# Side chains at the interface: a minibinder for an Imm50 family immunity protein

The target, an Imm50 family immunity protein from Photobacterium damselae: MNWTKYLLDSNKIKAIFGDKIPSIEAIDLHEVLLNRDGPKVTFRFDLSDYPDNPPKKWQAAGFNCVQVQLVALSVHDLQINGFSIKYKCGMSISSDEKQILSVKIDKNDLKIYLKAEHLFIDSISAYVNSN

The starting design, a 65-residue minibinder: MKIIKVSKDVTDIAVFFKPKKLDENTYKLSIPVIYKDKNGREKYESYTFTLPKDGKVDFQIELVD

Computed backbone of the complex, before any changes:
Amino acid sequence: MNWTKYLLDSNKIKAIFGDKIPSIEAIDLHEVLLNRDGPKVTFRFDLSDYPDNPPKKWQAAGFNCVQVQLVALSVHDLQINGFSIKYKCGMSISSDEKQILSVKIDKNDLKIYLKAEHLFIDSISAYVNSN
Amino acid sequence: MKIIKVSKDVTDIAVFFKPKKLDENTYKLSIPVIYKDKNGREKYESYTFTLPKDGKVDFQIELVD
Repeated sequence: MNWTKYLLDSNKIKAIFGDKIPSIEAIDLHEVLLNRDGPKVTFRFDLSDYPDNPPKKWQAAGFNCVQVQLVALSVHDLQINGFSIKYKCGMSISSDEKQILSVKIDKNDLKIYLKAEHLFIDSISAYVNSN
Repeated sequence: MKIIKVSKDVTDIAVFFKPKKLDENTYKLSIPVIYKDKNGREKYESYTFTLPKDGKVDFQIELVD
């Protein structure tokens, strides 16, 4: 439930959402980027939740959607299989006894799995999603 | 099934889950790859799939040493 406990630092997400941790059970995944130097994987996705007390800049701009870039570092066992258009998906994060993290997306024809030593939020932004 | 191996020559690979709409029933999915050739120059290539709106692509990306 509290997936942010697996992050190196949860301050960025807590600053926006406070104690009401946003869900990652129904994210809108935009992009997965692998940089070989690391190896590093970046997930860029929209949250299904919007903060109750958004930053003043977000209120003034009329933003309604929060986008996260979540980075996995020291990635191994990466596998990405399949694709289907326009599905929301759940992300699950776990750790083993050695504190190796697993990140998994498994929805319909899309399967993403990796193991990594660290996770952190690189950025949180907002925008207007006209959907 | 298309298997895309990310070898040491590959610096970046991206999968965009919002494919470009070509027409009412057709979408283009691209998996761009940036790699260094034998002279150290960056090169861009893309694995490209054209599919109907209800279609799916069966691919696998593997990280290799």

The site centers on two target strands, one running from D28 to N35 and the other from H76 to N81, with loops that contribute R36, F83 and I85. The binder's second strand pairs with the former through backbone hydrogen bonds, and its sixth strand pairs with the latter. All structures and binding outcomes here come from computation, and none has been measured.

Each variant is built from the best design so far and compared with it. Substitutions are always in the binder.

## 1. L51I

What happens when L51, in the fifth strand, becomes its isomer isoleucine?

Prediction: The substitution is tolerated, with no clear change. Leucine rests against target I85, and isoleucine also reaches F83. Both suit this nonpolar patch, and the extra contact brings no evident gain, so L51 stays.

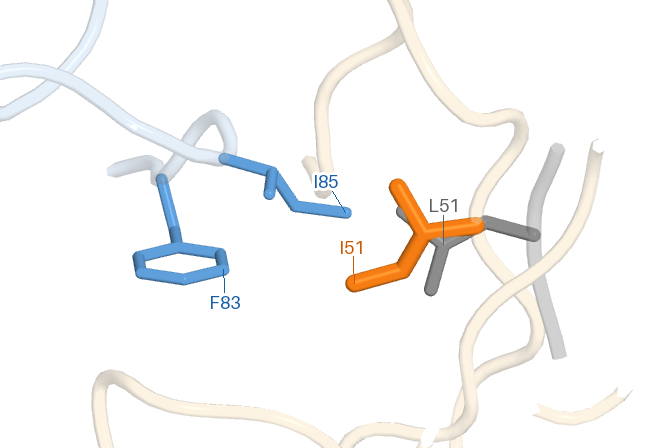
L51I beside target F83 and I85, with the old side chain gray, the new one orange and target residues blue. Only one of the repeated predictions is pictured each time, with dashes for its possible hydrogen bonds; the text counts only contacts that most of the models share.

## 2. F17Y

How does the loop just after the second strand respond to a hydroxyl on F17?

Prediction: Computed binding goes down. F17 nestles among target L29, H30, E31, V32, F83 and L110. Tyrosine keeps the backbone hydrogen bond to H30 and all these neighbors except E31. The likely cost is a polar group in largely hydrophobic surroundings. F17 is retained.

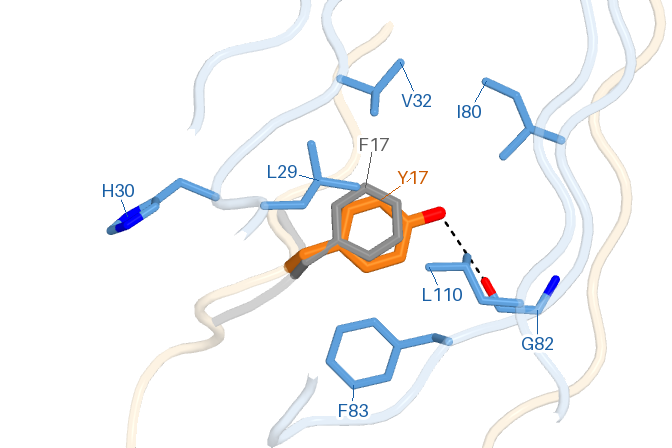
F17Y with target L29, H30, V32, F83 and L110.

## 3. A14S, E62I and L63M

What follows from A14S in the second strand together with E62I and L63M in the sixth?

Prediction: This variant scores above the starting design. L63 contacts target R36, P39 and L78, and the flexible methionine extends that reach to L34, V75 and H76. Position 14 trades alanine's contact with target L33 for light touches along that strand, while position 62 only grazes target L78 either way. Binder Q60 loses its hydrogen bond to target N81.

Methionine's broader fit is a plausible explanation, but no substitution is isolated. All three carry forward in the best design so far.

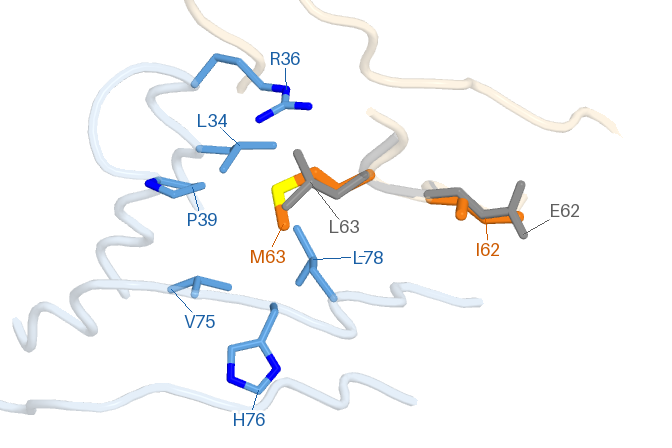
L63M and E62I with target L34, R36, P39, V75, H76 and L78.

## 4. Q60A

What is the effect of trimming Q60, in the sixth strand, to alanine?

Prediction: The substitution is computed to be unfavorable. Glutamine lies against target N81, which alanine scarcely reaches. Elsewhere, binder S7, P19 and D54 lose interactions with target R36, I85 and K86, respectively. A longer side chain may help seat this strand, and Q60 remains.

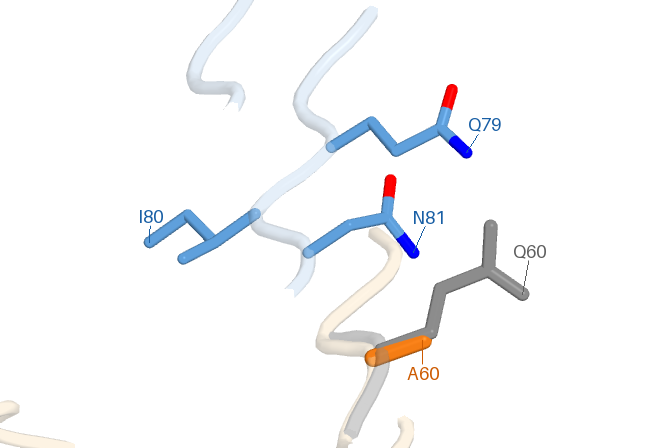
Q60A with target Q79, I80 and N81.

## 5. D12E

Does lengthening D12, in the second strand, by one methylene make a difference?

Prediction: Computed binding goes up. Aspartate hydrogen-bonds to target N35; glutamate keeps that bond and also lies against L33 and N35. The charge is the same, so added reach probably explains the gain, which comes despite the loss of binder D54's salt bridge to target K86. E12 joins the best design so far.

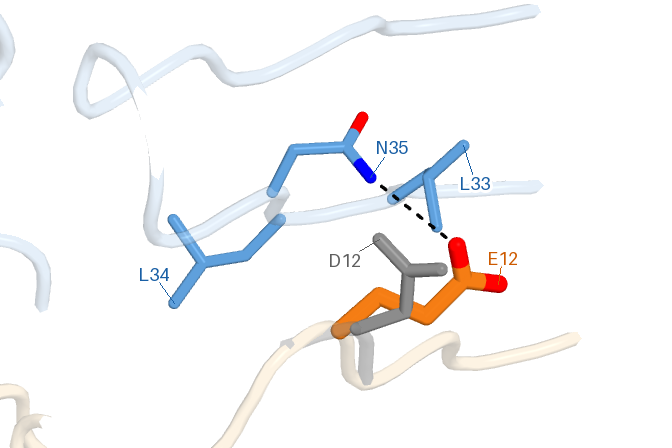
D12E with target L33, L34 and N35.

## 6. F16H, K18F and Q60M

How does the binder fare with F16H in the second strand, K18F in the following loop and Q60M in the sixth strand?

Prediction: The combination scores far below the best design so far. Histidine preserves the contact with target E31, and methionine covers Q79 as well as N81. Phenylalanine at 18 still meets target H30 but cannot form lysine's salt bridge with D28, and binder M63 slips off target L34. The lost charge pair is a suspect, though the blame cannot be divided. None is kept.

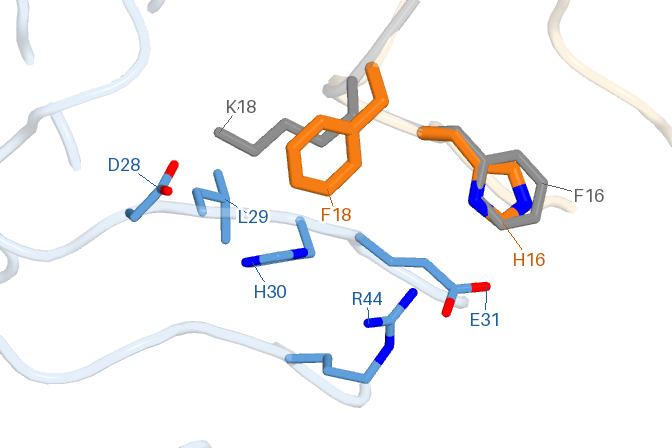
K18F and F16H with target D28, L29, H30, E31 and R44.

## 7. Q60K

What does a positive charge do at position 60?

Prediction: Lysine is tolerated, scoring about level with glutamine. It keeps the contact with target N81, lies along Q79 and hydrogen-bonds to it. Set beside alanine, this suggests that length matters more than charge over these polar residues. The design continues with Q60.

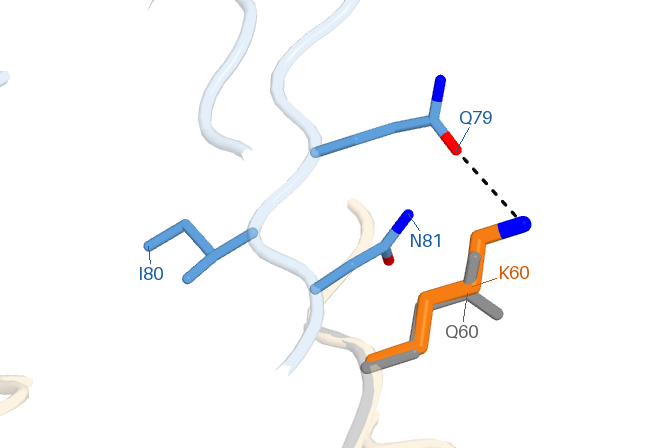
Q60K with target Q79, I80 and N81.

## 8. K18S

What if loop residue K18 becomes a small, neutral serine?

Prediction: The change is predicted to be damaging. Lysine lies against target H30 and pairs with the negative D28, whereas serine offers only a hydrogen bond to H30. That bond apparently cannot replace a long, positive side chain, so K18 stays.

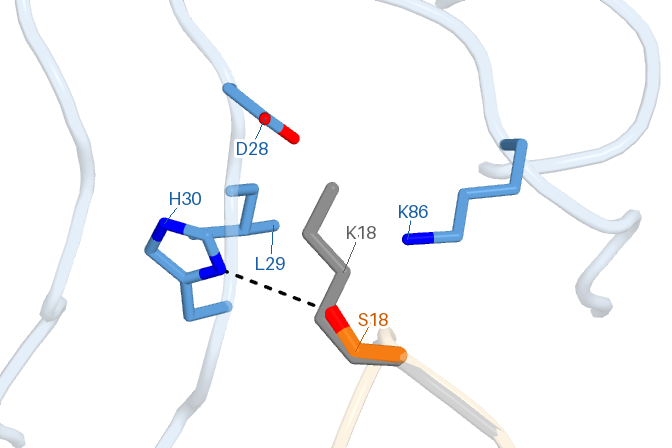
K18S with target D28, L29, H30 and K86.

## 9. V6I, V15I and M63L

What comes of V6I, V15I and M63L, hydrophobic swaps in the first, second and sixth strands?

Prediction: Computed binding drops sharply. I15 keeps its backbone bond to target V32 and gains contact with I80, but I6 loses valine's hold on L34. L63 makes no consistent contact, giving up methionine's patch and its backbone bond to target L78, and binder V64 releases target R36.

Leucine did make contact in the starting design, so its detachment may depend on the accompanying substitutions. All three are dropped.

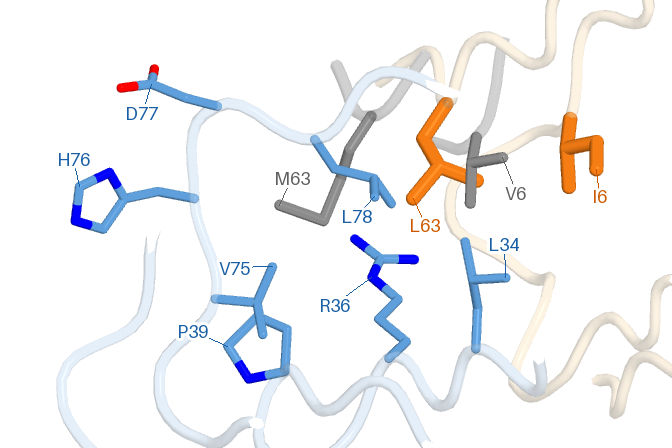
M63L and V6I with target L34, R36, P39, V75, H76, D77 and L78.

## 10. E12D, F17Y and F59L

Where do E12D and F17Y lead when joined by F59L in the sixth strand?

Prediction: The variant is computed to be strongly unfavorable. Its placement on the target is too uncertain for contacts to be read. D12 and Y17 have each scored below the residues they replace, and leucine removes a ring that lay against target I80, G82 and F83. The share due to F59L is unknown, and the variant is set aside.

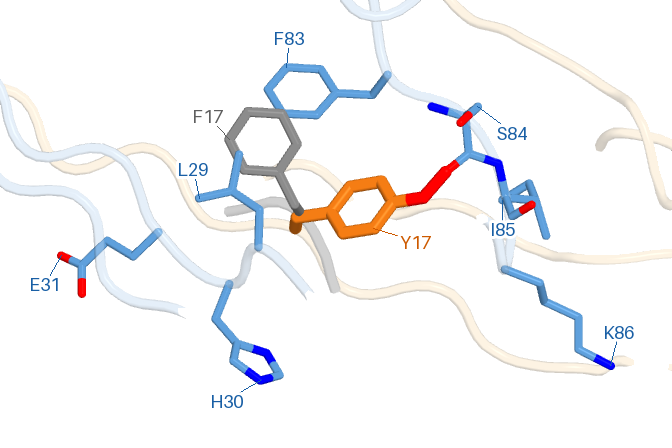
F17Y with target L29, H30, E31, F83, S84, I85 and K86.

## 11. K18E, P19Y and G55N

What do the loop substitutions K18E, P19Y and G55N do together?

Prediction: They are predicted to be very damaging. Glutamate loses lysine's contacts with target D28 and H30, plausibly because D28 repels it. Tyrosine keeps proline's contact with target I85 but not F83, and position 55 remains peripheral. Binder V10 gains a backbone bond to target R36, while V6, E12 and F17 each lose some contact. No single cause can be assigned, and nothing carries forward.

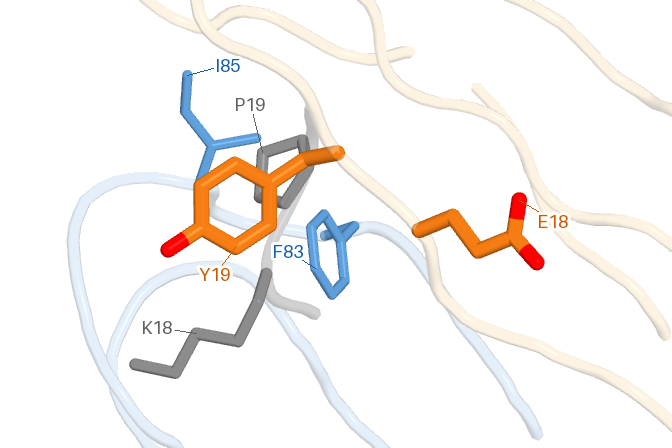
P19Y and K18E with target F83 and I85, the old binder laid onto the new pose.

## 12. E12N, I13V and F59Q

How do E12N and I13V in the second strand combine with F59Q in the sixth?

Prediction: The result scores far below the best design so far. Asparagine only brushes target L33 and N35. Valine keeps the backbone bond to target L34 but loses isoleucine's packing there. Glutamine gives up the ring's nonpolar contacts and the backbone bond to target G82, while binder L51 and V57 also lose interactions. Both paired strands seem to loosen, with no substitution singled out. None is adopted.

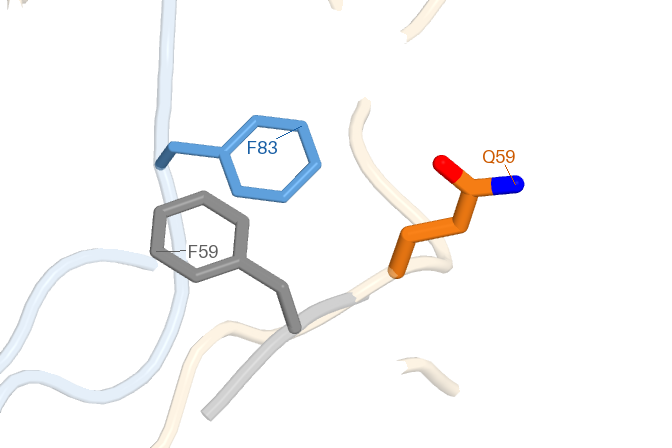
F59Q with target F83, the old binder laid onto the new pose.

## 13. F17L

What changes when leucine replaces the ring at position 17?

Prediction: Computed binding falls. Leucine retains the backbone bond to target H30, but its packing shrinks to L29 and F83, leaving V32 and L110 among the partners lost. Binder M63 also loses target V75. Taken with tyrosine, this suggests that the pocket favors a side chain both large and nonpolar. F17 stays.

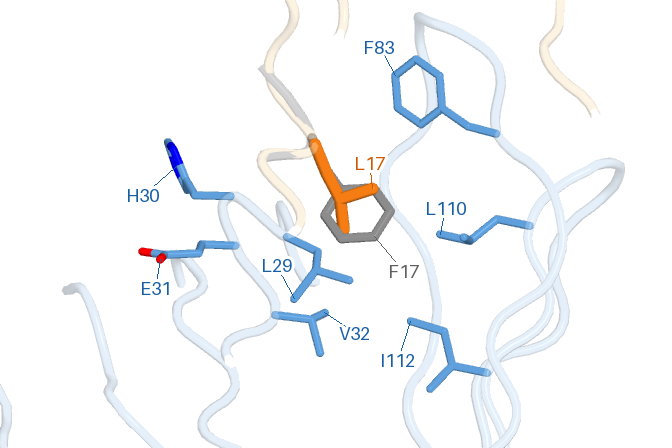
F17L with target L29, H30, E31, V32, F83, L110 and I112.

## 14. I61K

How does the sixth strand respond to lysine in place of I61?

Prediction: This substitution alone is computed to be highly unfavorable. Isoleucine rests against target I80 and pairs with its backbone. With lysine, no reliable bound arrangement emerges. A charge probably fits poorly at this hydrophobic junction, although the new contacts cannot be examined. I61 is retained.

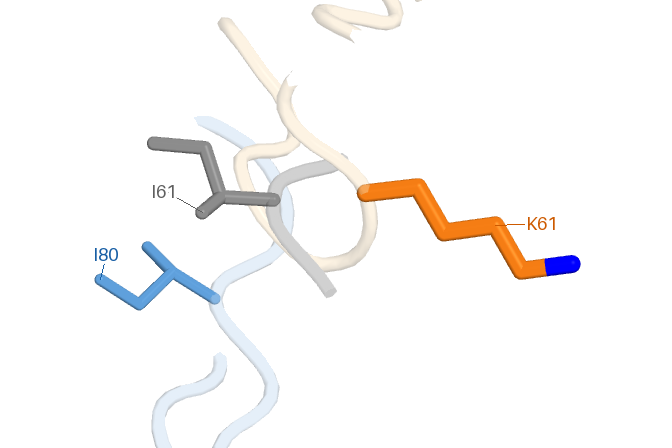
I61K with target I80, the variant laid onto the earlier design's pose.

## 15. F17L, Y27N and F59K

What results from F17L and F59K together with Y27N in the fourth strand?

Prediction: Computed binding goes down steeply, and the binder cannot be placed with confidence. The replaced rings all met the target's nonpolar surface: F17 in its pocket, Y27 at I85 and F59 around I80 and F83. F17L is unfavorable alone, and the polar replacements may add to the loss. The variant is discarded.

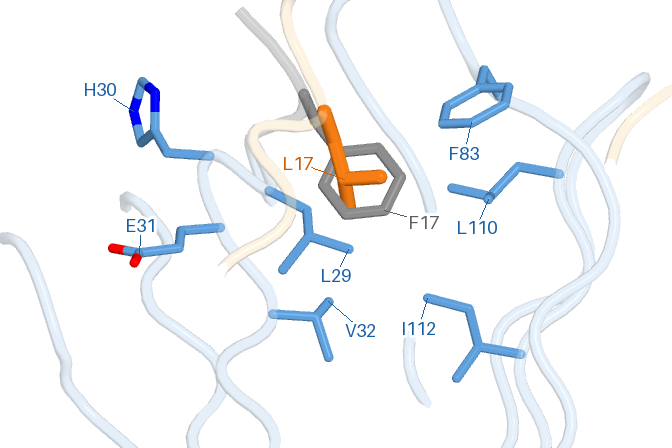
F17L with target L29, H30, E31, V32, F83, L110 and I112.

## 16. E12G

What happens if position 12 has no side chain?

Prediction: Glycine scores far below glutamate. The contacts with target L33 and N35 vanish, hydrogen bond included, leaving a faint touch on L34. Glycine's flexibility may also destabilize the strand. E12 remains.

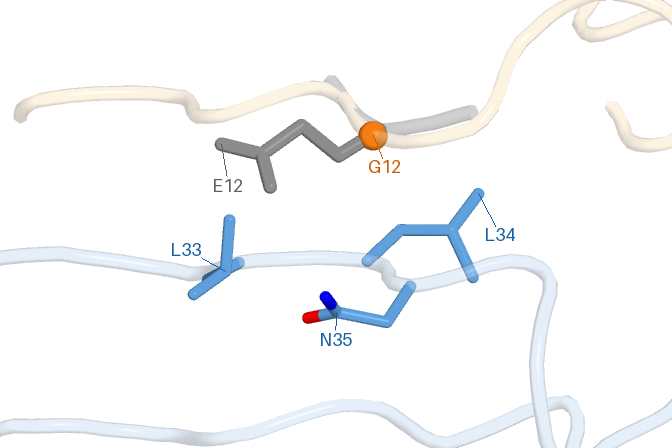
E12G with target L33, L34 and N35.

## 17. E12M

And what if position 12 is long but uncharged?

Prediction: Methionine is tolerated, with little change in computed binding. It still covers target L33 but loses N35, while binder M63 gains target D77. Glutamate and methionine both reach L33, whereas aspartate and glycine do not, so reach appears to count for more than charge or the hydrogen bond. E12 is kept.

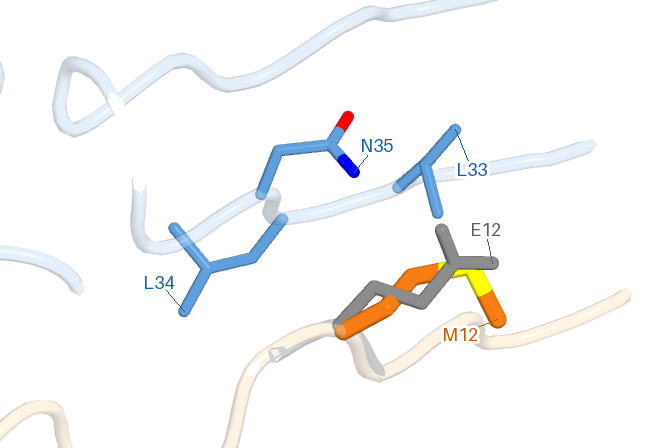
E12M with target L33, L34 and N35.

## 18. S14V

How does valine compare with serine at position 14, in the second strand?

Prediction: Valine is computed to be unfavorable. In the best design so far, S14 hydrogen-bonds to target E31. Valine exchanges that bond for contact with L33, while binder V6 and M63 lose target L34 and V75, respectively. The missing hydroxyl or the added bulk could be responsible. S14 stays.

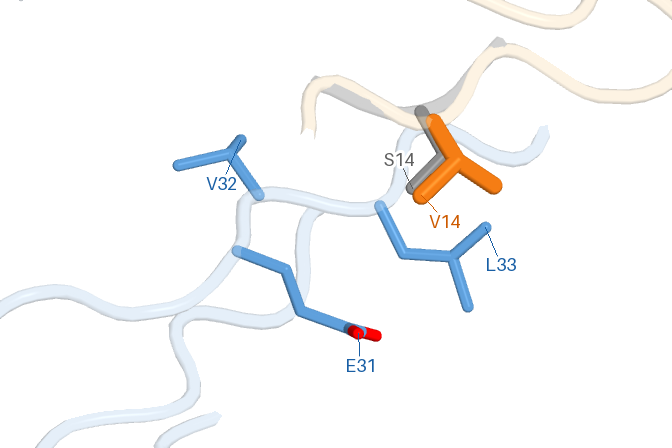
S14V with target E31, V32 and L33.

## 19. L51F

What does an aromatic ring do at position 51, in the fifth strand?

Prediction: Phenylalanine is predicted to be advantageous. Leucine by now touches both target F83 and I85, and the ring has the same partners, while binder F59 loses its contact with F83. The contacts alone do not explain the gain, though a larger side chain may fill this space better than leucine or isoleucine. F51 is carried forward.

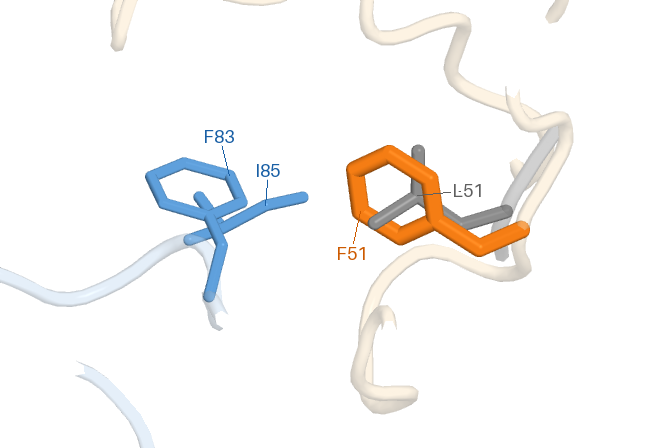
L51F with target F83 and I85.

## What this target wants from a binder

Variant 19 is the best design overall, carrying D12E, A14S, L51F, E62I and L63M. It scores far above the starting design, and its interface is modelled with confidence.

The final sequence: MKIIKVSKDVTEISVFFKPKKLDENTYKLSIPVIYKDKNGREKYESYTFTFPKDGKVDFQIIMVD

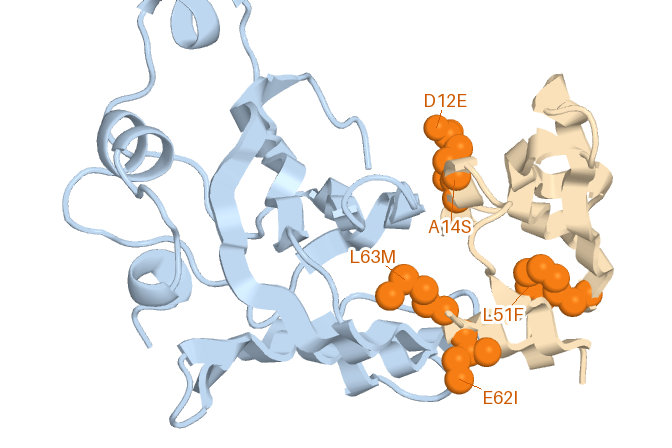
The final complex, target pale blue and binder pale orange, with side chains that differ from the start as orange spheres.

The predictions favor a binder that pairs with both target strands and covers the nonpolar surface between them. They favor phenylalanine at binder position 17, in the pocket around target V32, F83 and L110, isoleucine at 61 against target I80, and phenylalanine at 51 over target F83 and I85. Binder F59 and M63 also appear to carry the interface, though they were changed only in combinations.

Around these anchors, the predictions favor a long side chain at 12 that reaches target L33, serine over valine at 14 near target E31, lysine at 18 opposite target D28, and glutamine or lysine at 60 along target N81.

They argue against a hydroxyl or a smaller side chain at 17, lysine at 61, added branching at 14, and short side chains at 12, 18 or 60. Every variant that replaces F59 also scores far lower, so that ring is best left in place.